Antibody Fv designs against a YmaF family protein from Clostridium

Target, the Clostridium YmaF family protein: MSRNCCCHRHKYSGYTTCNCGHAHKCKGKTTYAPYDPHHIHYCEAYTKKEDGHCHCYLIPTSEPIPAPCGGHYHYINGPVEFNDCHNHHFNDCTSVE

Starting Fv, with heavy (HC) and light (LC) chains each numbered sequentially: VH: QVQLVQSGGGLVKPGGSLRLSCAASGFIFSRTTMSWIRQAPGKGLEWVSDILPEGNYREYADFVKGRLTISRDNVKNSMYLHMNSLRVEDTAVYYCARELMSFLVWGQGTLVTVSA VL: EIVMTQSPGTLSLSPGETATLSCRASQMVDDDDVAWYQQRRGQAPRLLIYGASNRDTDTPDRFRGSGSGTDFILTISRLEPEDFAVYYCQYRTARPITFGQGTKLEIK

Folding the sequences together gives this model.
């Protein structure tokens, strides 16, 4: 039985725009939000890695978009901070929930 | 760098009231879920409440029973815990926490002592 | 409701030894939602491990998180004096954030 009939989250997985010859993968789960007709989620990540790349983002989703077979999803459109001198942008859809 | 600066604790008699404050900086507060966690002396960590970025959706632990209310002011980048009808068993350090992905970043804690 | 059960309650060891701390979920959980915190006496908890196995930047590499599903382990190699503290596992759901009851790591 679902424990969160009032709140849910989505998954996302995609790549940023290509800038200076490369793109970065953005993958994760959104923040929780209620099943309000106008709800939004946030896609967030923060890394303190020593691998020479850090990407940080806190991108709001669109409002819910009905899926053809039931449930809903959201568009993601927003900037991704990248600390080796390039900016990226992430456009994708969440999973249907 | 994330900073969560707490204030507003103290000593209060049973049945009394307090307001705890948490001032946030170093992140986009208005897009972030915030939490209160408490810890009674010598005991473990206990979740108290969450508030979503919009401020209209809040959750509380069962023991709260309407006595504690979470709120946020996204203009002032601050979160509050309004405490009423306090009991001796509410004595604890109360932590403000920012949620990042599925983990917490903690404030320094503020002590609330409820004693006759 | 998911319950996180830590064992042992108290672990007595000497500096230089290896500590193994267990956290068991009452049902299958997503590893991405599991975290470990250290709390030294008189301090707020601090993050050690997120997503079951990823060290936070400030976490020494002698701390390792492992496990999946229902069984999660924190291993602390080459114990230092500052490692003697209380350790909590955490699971994040849509409902409340759930903590284990803690494991106290103390000097033998």
């Amino acid at each position: 039985m679902s424990r969160n009939c009032c709140c849910h989250r989505h998954k996302y997985s995609g790549y940023t725009t290509c800038n200076c010859g490369h793109a970065h993968k953005c993958k994760g789960k959104t923040t929780y939000a209620p099943y309000d007709p106008h709800h939004i989620h946030y896609c967030e990540a923060y890394t303190k890695k020593e691998d020479g790349h850090c990407h940080c983002y806190l991108i709001p989703t669109s409002e819910p978009i009905p899926a053809p077979c039931g449930g809903h999803y959201h568009y993601i459109n927003g900037p991704v901070e990248f600390n080796d001198c390039h900016n990226h942008h992430f456009n994708d859809c969440t999973s249907v929930e | 760098q994330v900073q969560l600066v707490q204030s507003g604790g103290g000593l209060v008699k049973p049945g009394g009231s307090l307001r705890l404050s948490c001032a946030a900086s170093g992140f986009i507060f208005s897009r972030t879920t915030m939490s209160w966690i408490r810890q009674a002396p010598g005991k473990g960590l206990e979740w108290v409440s969450d508030i979503l970025p919009e401020g209209n959706y809040r959750e509380y632990a069962d023991f709260v029973k309407g006595r504690l209310t979470i709120s946020r002011d996204n203009v002032k980048n601050s979160m509050y815990l309004h405490m009423n009808s306090l009991r001796v068993e509410d004595t604890a350090v109360y932590y403000c926490a920012r949620e990042l992905m599925s983990f917490l970043v903690w404030g320094q804690g503020t002590l609330v002592t409820v004693s006759a | 409701e998911i319950v996180m059960t830590q064992s042992p309650g108290t672990l007595s060891l000497s500096p230089g030894e290896t500590a193994t701390l267990s956290c068991r979920a009452s049902q299958m959980v997503d590893d991405d939602d599991v975290a470990w915190y250290q709390q030294r006496r008189g301090q707020a908890p601090r993050l050690l491990i997120y997503g079951a196995s990823n060290r936070d930047t400030d976490t020494p590499d002698r701390f390792r998180g492992s496990g999946s599903g229902t069984d999660f382990i924190l291993t602390i190699s080459r114990l230092e004096p500052e490692d003697f503290a209380v350790y909590y596992c955490q699971y994040r759901t849509a409902r409340p954030i759930t903590f284990g009851q803690g494991t106290k790591l103390e000097i033998k």

All structures and binding outcomes here are model predictions, not experimental measurements.

Design 1. HC L100F + LC R92V gives a large predicted loss against the starting Fv. HC Leu100, in CDR-H3, originally rests on target Tyr46, and LC Arg92, in CDR-L3, on target Tyr32. The edited Fv has no reliable pose, so either the bulkier phenylalanine or the short valine could be responsible.

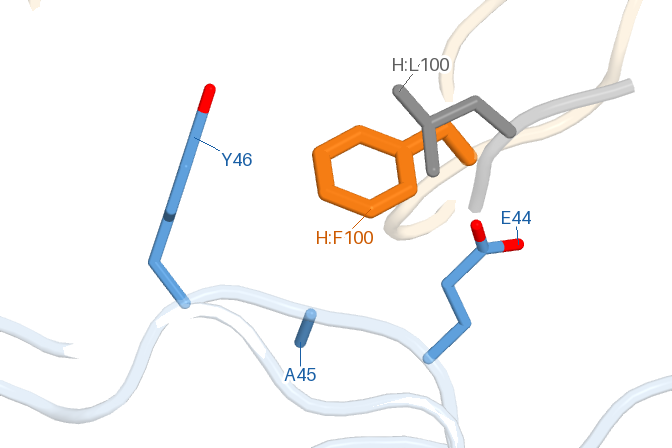
HC L100F beside target Glu44, Ala45 and Tyr46, with the old side chain gray, the new one orange and target residues blue. In every panel, a dashed line is a polar contact in that particular model; a bond that most other predictions lack is treated as absent in the text.

Design 2. HC P53A + HC Y57R is expected to be a weaker binder than the starting Fv. In CDR-H2, HC Pro53 lies against target Tyr42, while HC Tyr57 covers target Cys7 and Pro34. Alanine may loosen the loop, and arginine may suit that nonpolar patch poorly, but there is no dependable pose to support either idea.

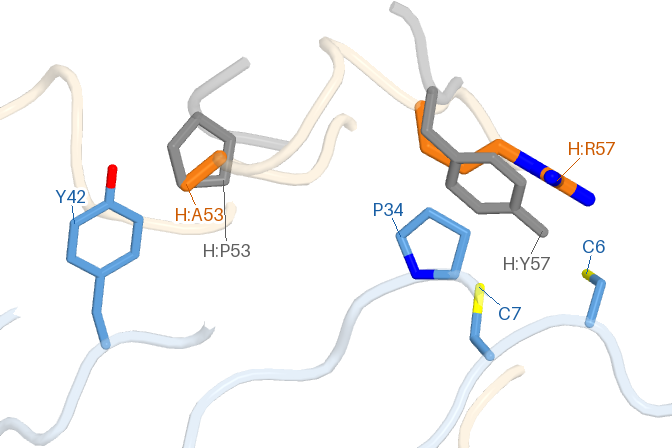
HC P53A + HC Y57R with target Cys6, Cys7, Pro34 and Tyr42.

Design 3. LC A94P + LC R95L leaves predicted binding about unchanged. Proline keeps the alanine's contact with target Tyr32 but loses Cys7, and neither residue at LC 95 holds the target steadily. The pose shifts: HC Leu52 meets target Tyr32 and Ala33, HC Ser102 hydrogen-bonds to target Arg9, and LC Thr57 stops packing on target Lys48. These changes may cancel, and the starting Fv remains the running best.

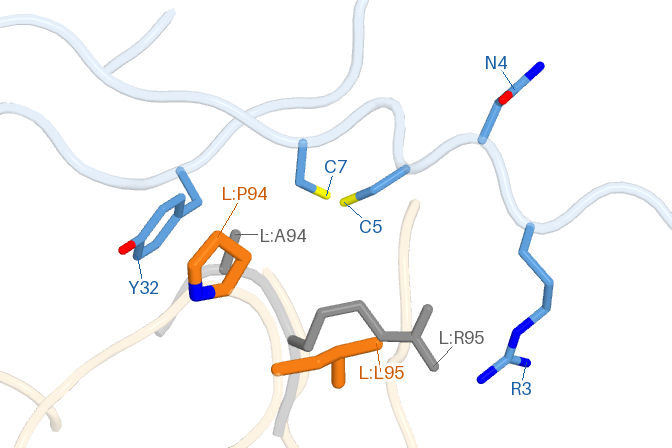
LC A94P + LC R95L with target Arg3, Asn4, Cys5, Cys7 and Tyr32.

Design 4. HC R31N brings a large predicted loss. HC Arg31, in CDR-H1, stretches across target Tyr42, Leu58 and Pro60 and hydrogen-bonds to the Leu58 backbone. With asparagine, the model cannot place the Fv with confidence. A short polar side chain probably covers too little of this largely hydrophobic strand surface.

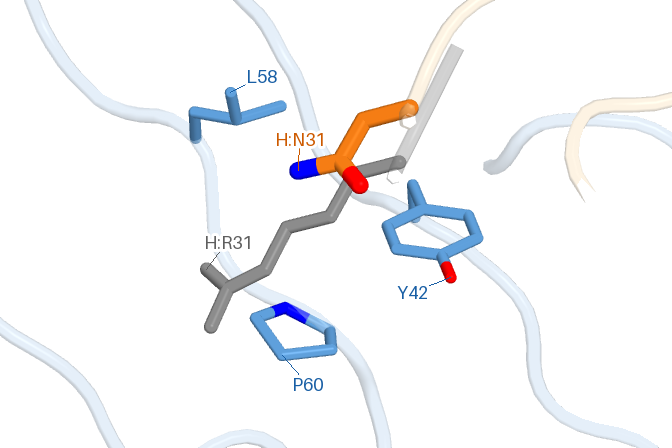
HC R31N with target Tyr42, Leu58 and Pro60.

Design 5. HC R31W + LC D32Y is expected to be a stronger binder and becomes the running best. HC Trp31 gives up the arginine's hydrogen bond but lays a broad ring over target Tyr42, Leu58 and Pro60. In CDR-L1, LC Asp32 only grazes target Lys29, whereas the tyrosine sits against Gly28 and Lys29 and hydrogen-bonds to the Lys29 backbone.

Elsewhere, HC Arg98 gains a salt bridge to target Glu44, HC Leu100 meets that same glutamate, and HC Leu52 reaches target Ala33. LC Thr57 loses its packing on target Lys48. Both new rings plausibly help, though their shares cannot be separated here.

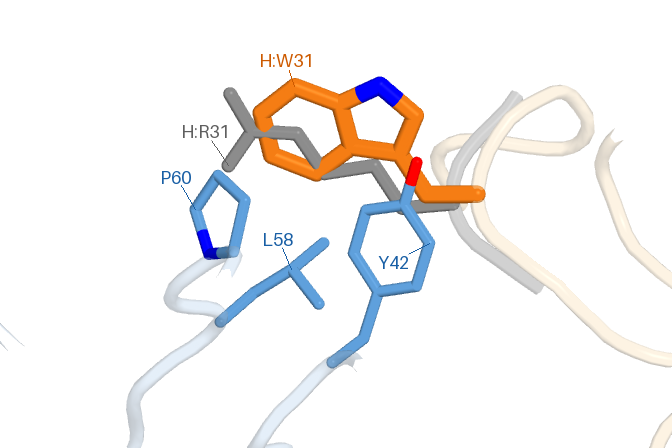
HC R31W with target Tyr42, Leu58 and Pro60.

Design 6. HC I28L + LC Y32W is expected to be a much weaker binder than the running best, and it yields no trustworthy pose. Before the edits, HC Ile28 touches target Leu58, and LC Tyr32 fits along target Gly28 and Lys29. Tryptophan is larger and lacks the tyrosine hydroxyl, so it may fit poorly, but the altered branching at HC 28 could also matter.

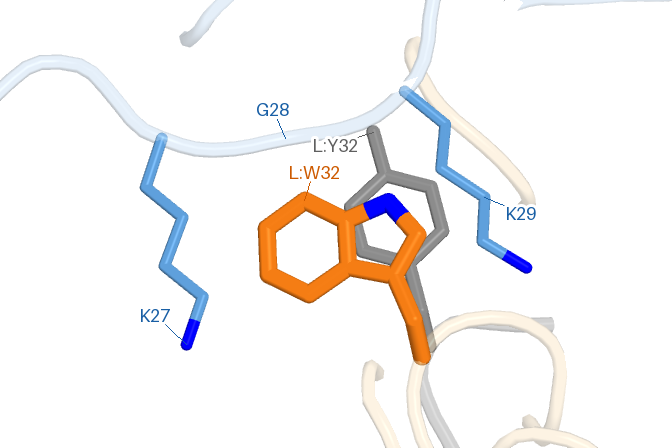
LC Y32W with target Lys27, Gly28 and Lys29.

Design 7. For HC M101V, the result is a predicted loss. The methionine, in CDR-H3, nestles against target Ala45 and Thr47. With valine the pose moves, and the residue instead touches target Lys29 and Thr30 and makes a backbone hydrogen bond to Arg9. HC Leu52 loses target Ala33, and HC Ser102 loses its bond to target Arg9. Methionine's flexible reach seems to seat the loop better than a short, branched side chain.

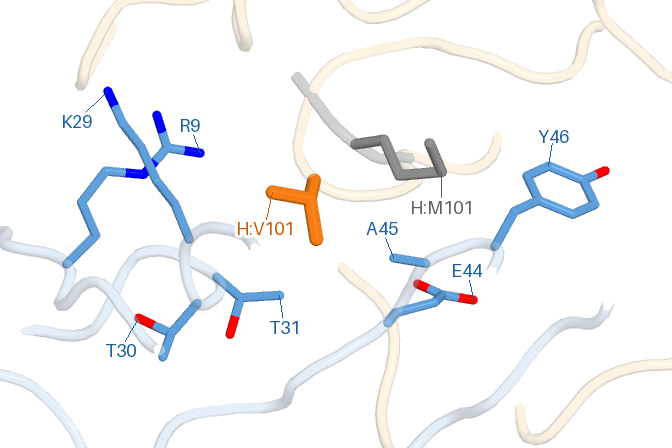
HC M101V with target Arg9, Lys29, Thr30, Thr31, Glu44, Ala45 and Tyr46.

Design 8. HC S102A produces a large predicted loss. In the running best, this CDR-H3 serine hydrogen-bonds to target Arg9, while the alanine has no stable contact. The pose shifts, and new packing between HC Met101 and target Glu44 does not compensate. Since only a hydroxyl is removed, that small group probably helps fix the loop against the target.

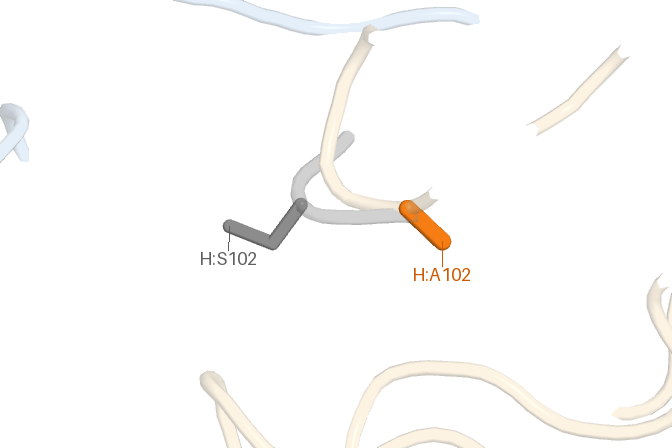
HC S102A, with the old binder laid onto the new pose and no target residue near enough to draw.

Design 9. HC P53Y + HC Y57T makes no appreciable predicted difference and is not kept. HC Tyr53 trades the proline's contact with target Tyr42 for packing on Ala33 and a hydrogen bond to the Ile40 backbone. HC Thr57 only brushes target Cys6, Cys7 and Pro34, giving up the tyrosine's coverage. HC Trp31 gains a hydrogen bond to target Tyr42, and HC Glu54 reaches target Pro34. The new contacts may offset the missing ring at HC 57.

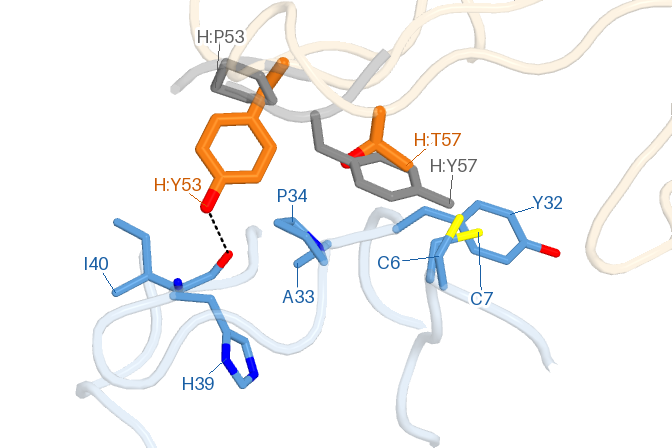
HC P53Y + HC Y57T with target Cys6, Cys7, Tyr32, Ala33, Pro34, His39 and Ile40.

Design 10. With HC W31Y, predicted binding stays about level. Tyrosine covers target Tyr42, Leu58 and Pro60 just as tryptophan does. Alongside the asparagine result, this suggests that the patch needs a side chain with ample surface, and that either ring supplies it. The running best keeps HC Trp31.

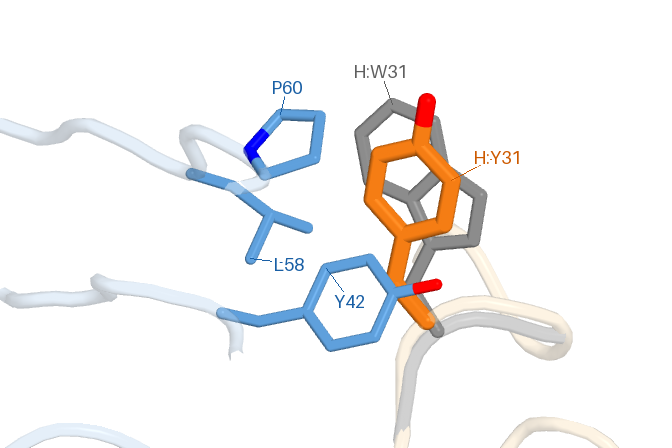
HC W31Y with target Tyr42, Leu58 and Pro60.

Design 11. HC Y57W + LC A94S gives a predicted gain, and both edits enter the running best. Tryptophan keeps the tyrosine's contacts with target Cys7 and Pro34 while offering a wider face. Serine, like alanine, rests on target Tyr32 and hydrogen-bonds to it through the binder backbone. New packing joins HC Pro53 to target Thr31, HC Asn56 to target Pro34, and LC Thr57 to target Lys48. A snugger CDR-H2 is a plausible explanation, although neither edit is tested alone.

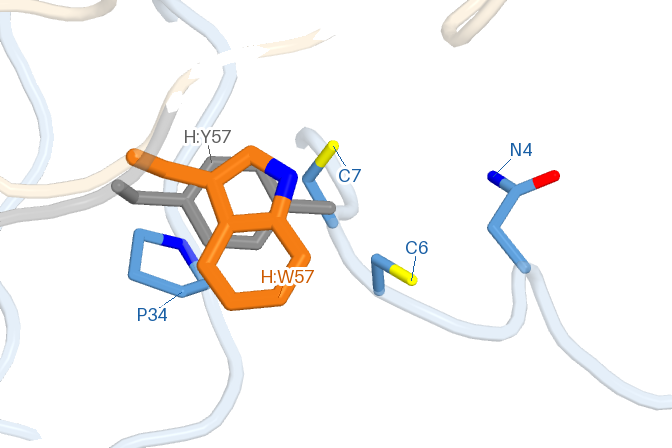
HC Y57W with target Asn4, Cys6, Cys7 and Pro34.

Design 12. LC D30Y is expected to be a far weaker binder. LC Asp30, in CDR-L1, forms salt bridges with target Lys11 and Lys29, and the tyrosine version finds no convincing pose. A neutral ring cannot balance those lysines, so the negative charge is probably what this position contributes.

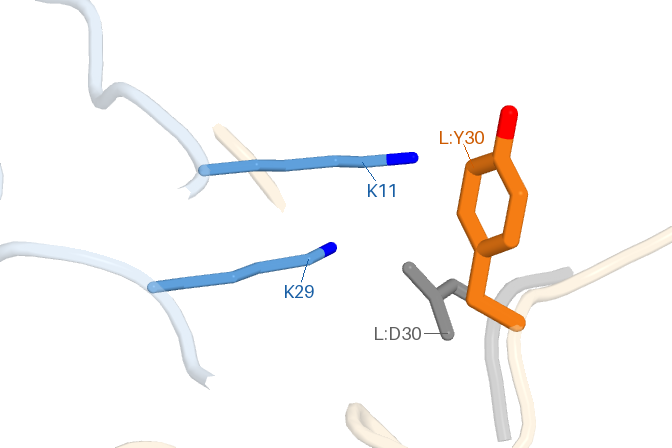
LC D30Y, laid onto the earlier design's pose, with target Lys11 and Lys29.

Design 13. HC L100P + LC S94G comes out as a predicted loss. Proline still touches target Glu44, as the leucine does. Glycine preserves the backbone hydrogen bond to target Tyr32 but has no side chain to press against the ring. That missing contact may be the cost, or proline may constrain CDR-H3 unfavorably.

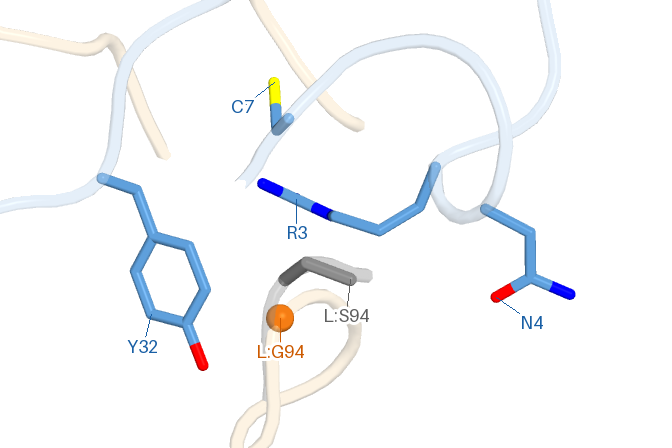
LC S94G with target Arg3, Asn4, Cys7 and Tyr32.

Design 14. HC L100R is expected to be a weaker binder than the running best. Arginine retains the leucine's packing on target Glu44, adds a salt bridge to it and reaches target Tyr46, while LC Thr57 slips off target Lys48. The local contacts do not explain the loss. One possibility is that Glu44, already paired with HC Arg98, gains little from another positive charge.

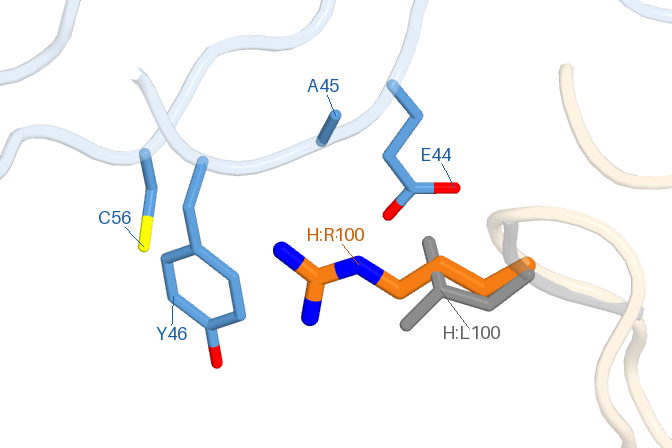
HC L100R with target Glu44, Ala45, Tyr46 and Cys56.

Design 15. HC I28K delivers a predicted gain and is carried into the running best. In CDR-H1, lysine lies against target Leu58 as isoleucine does, presumably using the hydrocarbon part of its side chain. No new salt bridge appears, and LC Thr57 again loses target Lys48, so the contacts leave the gain unexplained.

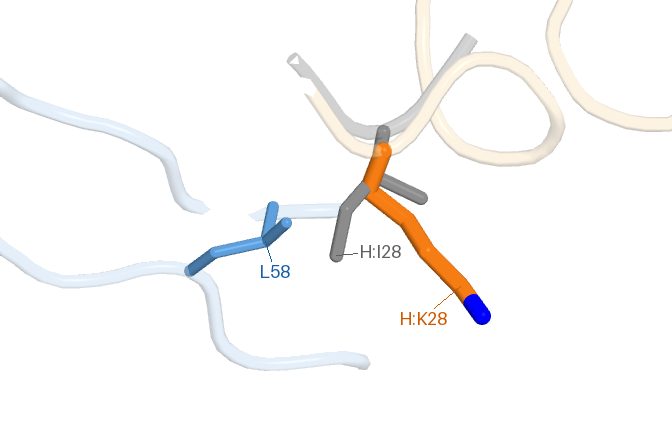
HC I28K with target Leu58.

Design 16. LC D30P + LC S94R leads to a large predicted loss, with no reliable pose. Proline removes the charge that pairs LC Asp30 with target Lys29. Arginine puts a long, positive side chain where the small serine fits against target Tyr32. Design 12 makes the missing aspartate a likely cause, but the arginine may add to it.

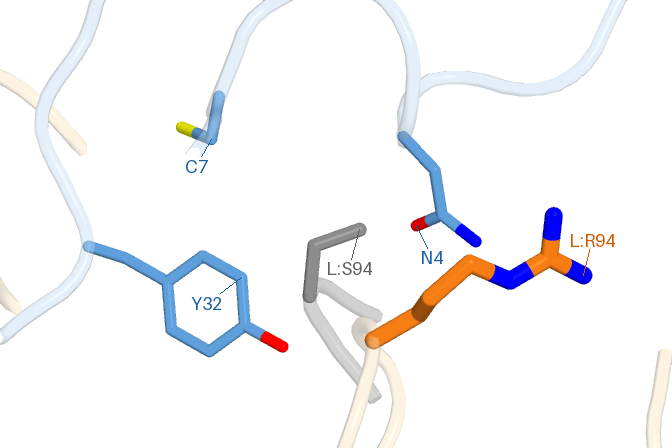
LC S94R, laid onto the earlier design's pose, with target Asn4, Cys7 and Tyr32.

Design 17. LC Y32D + LC S94P is expected to be a weaker binder. The restored aspartate scarcely reaches target Lys29, losing the tyrosine's packing on Gly28 and Lys29 and its hydrogen bond. Proline still contacts target Tyr32, but the binder's backbone hydrogen bond disappears, consistent with proline's lack of an amide hydrogen. Either change could account for the result.

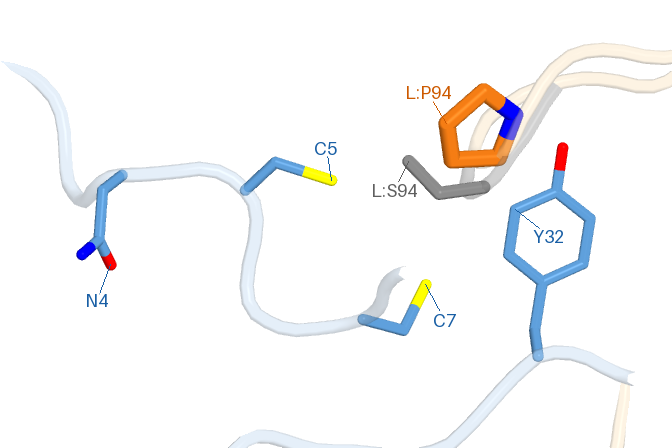
LC S94P with target Asn4, Cys5, Cys7 and Tyr32.

Design 18. HC E59F + LC Y32R incurs a large predicted loss. In CDR-H2, HC Glu59 only skims target Arg3 and Cys7, and the phenylalanine settles on Cys7. Arginine replaces the close fit of LC Tyr32 with a positive charge near target Lys11 and Lys29. HC Leu52 also loses target Tyr32 and Ala33, and HC Pro53 loses target Thr31. Repulsion from the lysines is a likely contributor, though the phenylalanine may be disturbing CDR-H2.

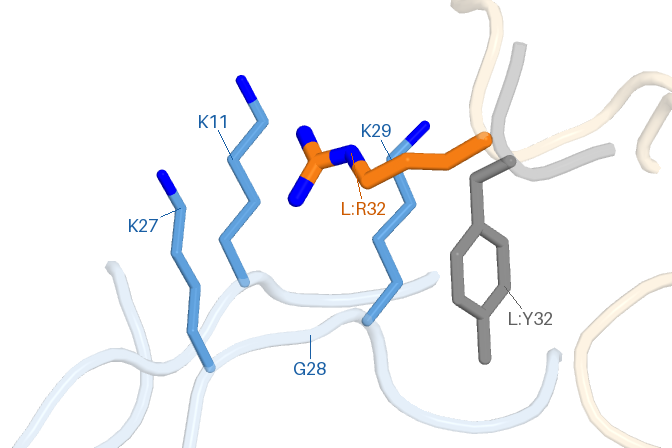
LC Y32R with target Lys11, Lys27, Gly28 and Lys29.

The overall best is design 15, which carries HC I28K + HC R31W + HC Y57W + LC D32Y + LC A94S. It is expected to be a much stronger binder than the starting Fv, with moderate confidence in its modelled interface.

Final sequence: VH: QVQLVQSGGGLVKPGGSLRLSCAASGFKFSWTTMSWIRQAPGKGLEWVSDILPEGNWREYADFVKGRLTISRDNVKNSMYLHMNSLRVEDTAVYYCARELMSFLVWGQGTLVTVSA VL: EIVMTQSPGTLSLSPGETATLSCRASQMVDDYDVAWYQQRRGQAPRLLIYGASNRDTDTPDRFRGSGSGTDFILTISRLEPEDFAVYYCQYRTSRPITFGQGTKLEIK

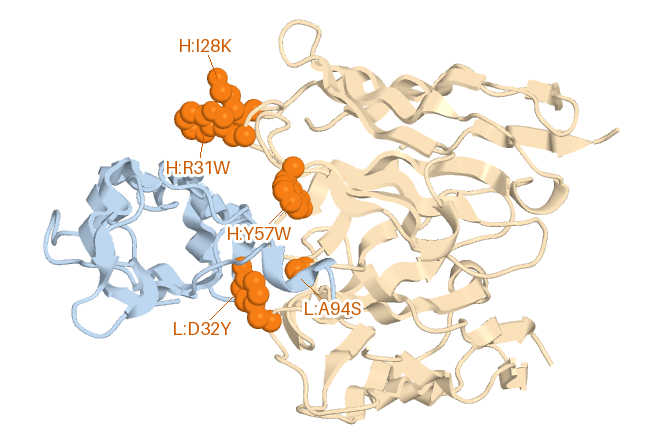
The whole final complex, with the target pale blue, the binder pale orange and side chains that differ from the start as orange spheres.

For this target, the predictions favor broad side chains over its nonpolar patches. Tryptophan or tyrosine at HC 31 covers target Tyr42, Leu58 and Pro60, with HC Lys28 alongside on Leu58. HC Trp57 covers target Cys6, Cys7 and Pro34, supported by neighboring CDR-H2 contacts along target Thr31 to Pro34. The small LC Ser94 suits target Tyr32, offering both packing and a backbone hydrogen bond.

The basic patch of target Arg9, Lys11 and Lys29 favors acidic and hydrogen-bonding partners. LC Asp30 and LC Asp33 supply the salt bridges, LC Tyr32 lies along target Gly28 and Lys29, and the HC Ser102 hydroxyl engages target Arg9. The rest of CDR-H3 does best as it starts, with HC Arg98 and HC Leu100 at target Glu44, and HC Met101 on target Ala45 and Thr47.

The clearest things to avoid, judging by single-edit predictions, are a short polar residue at HC 31, loss of the LC 30 charge or the HC 102 hydroxyl, valine at HC 101 and arginine at HC 100. Paired edits also argue, less firmly, against replacing LC Tyr32, especially with a positive residue facing the target's lysines.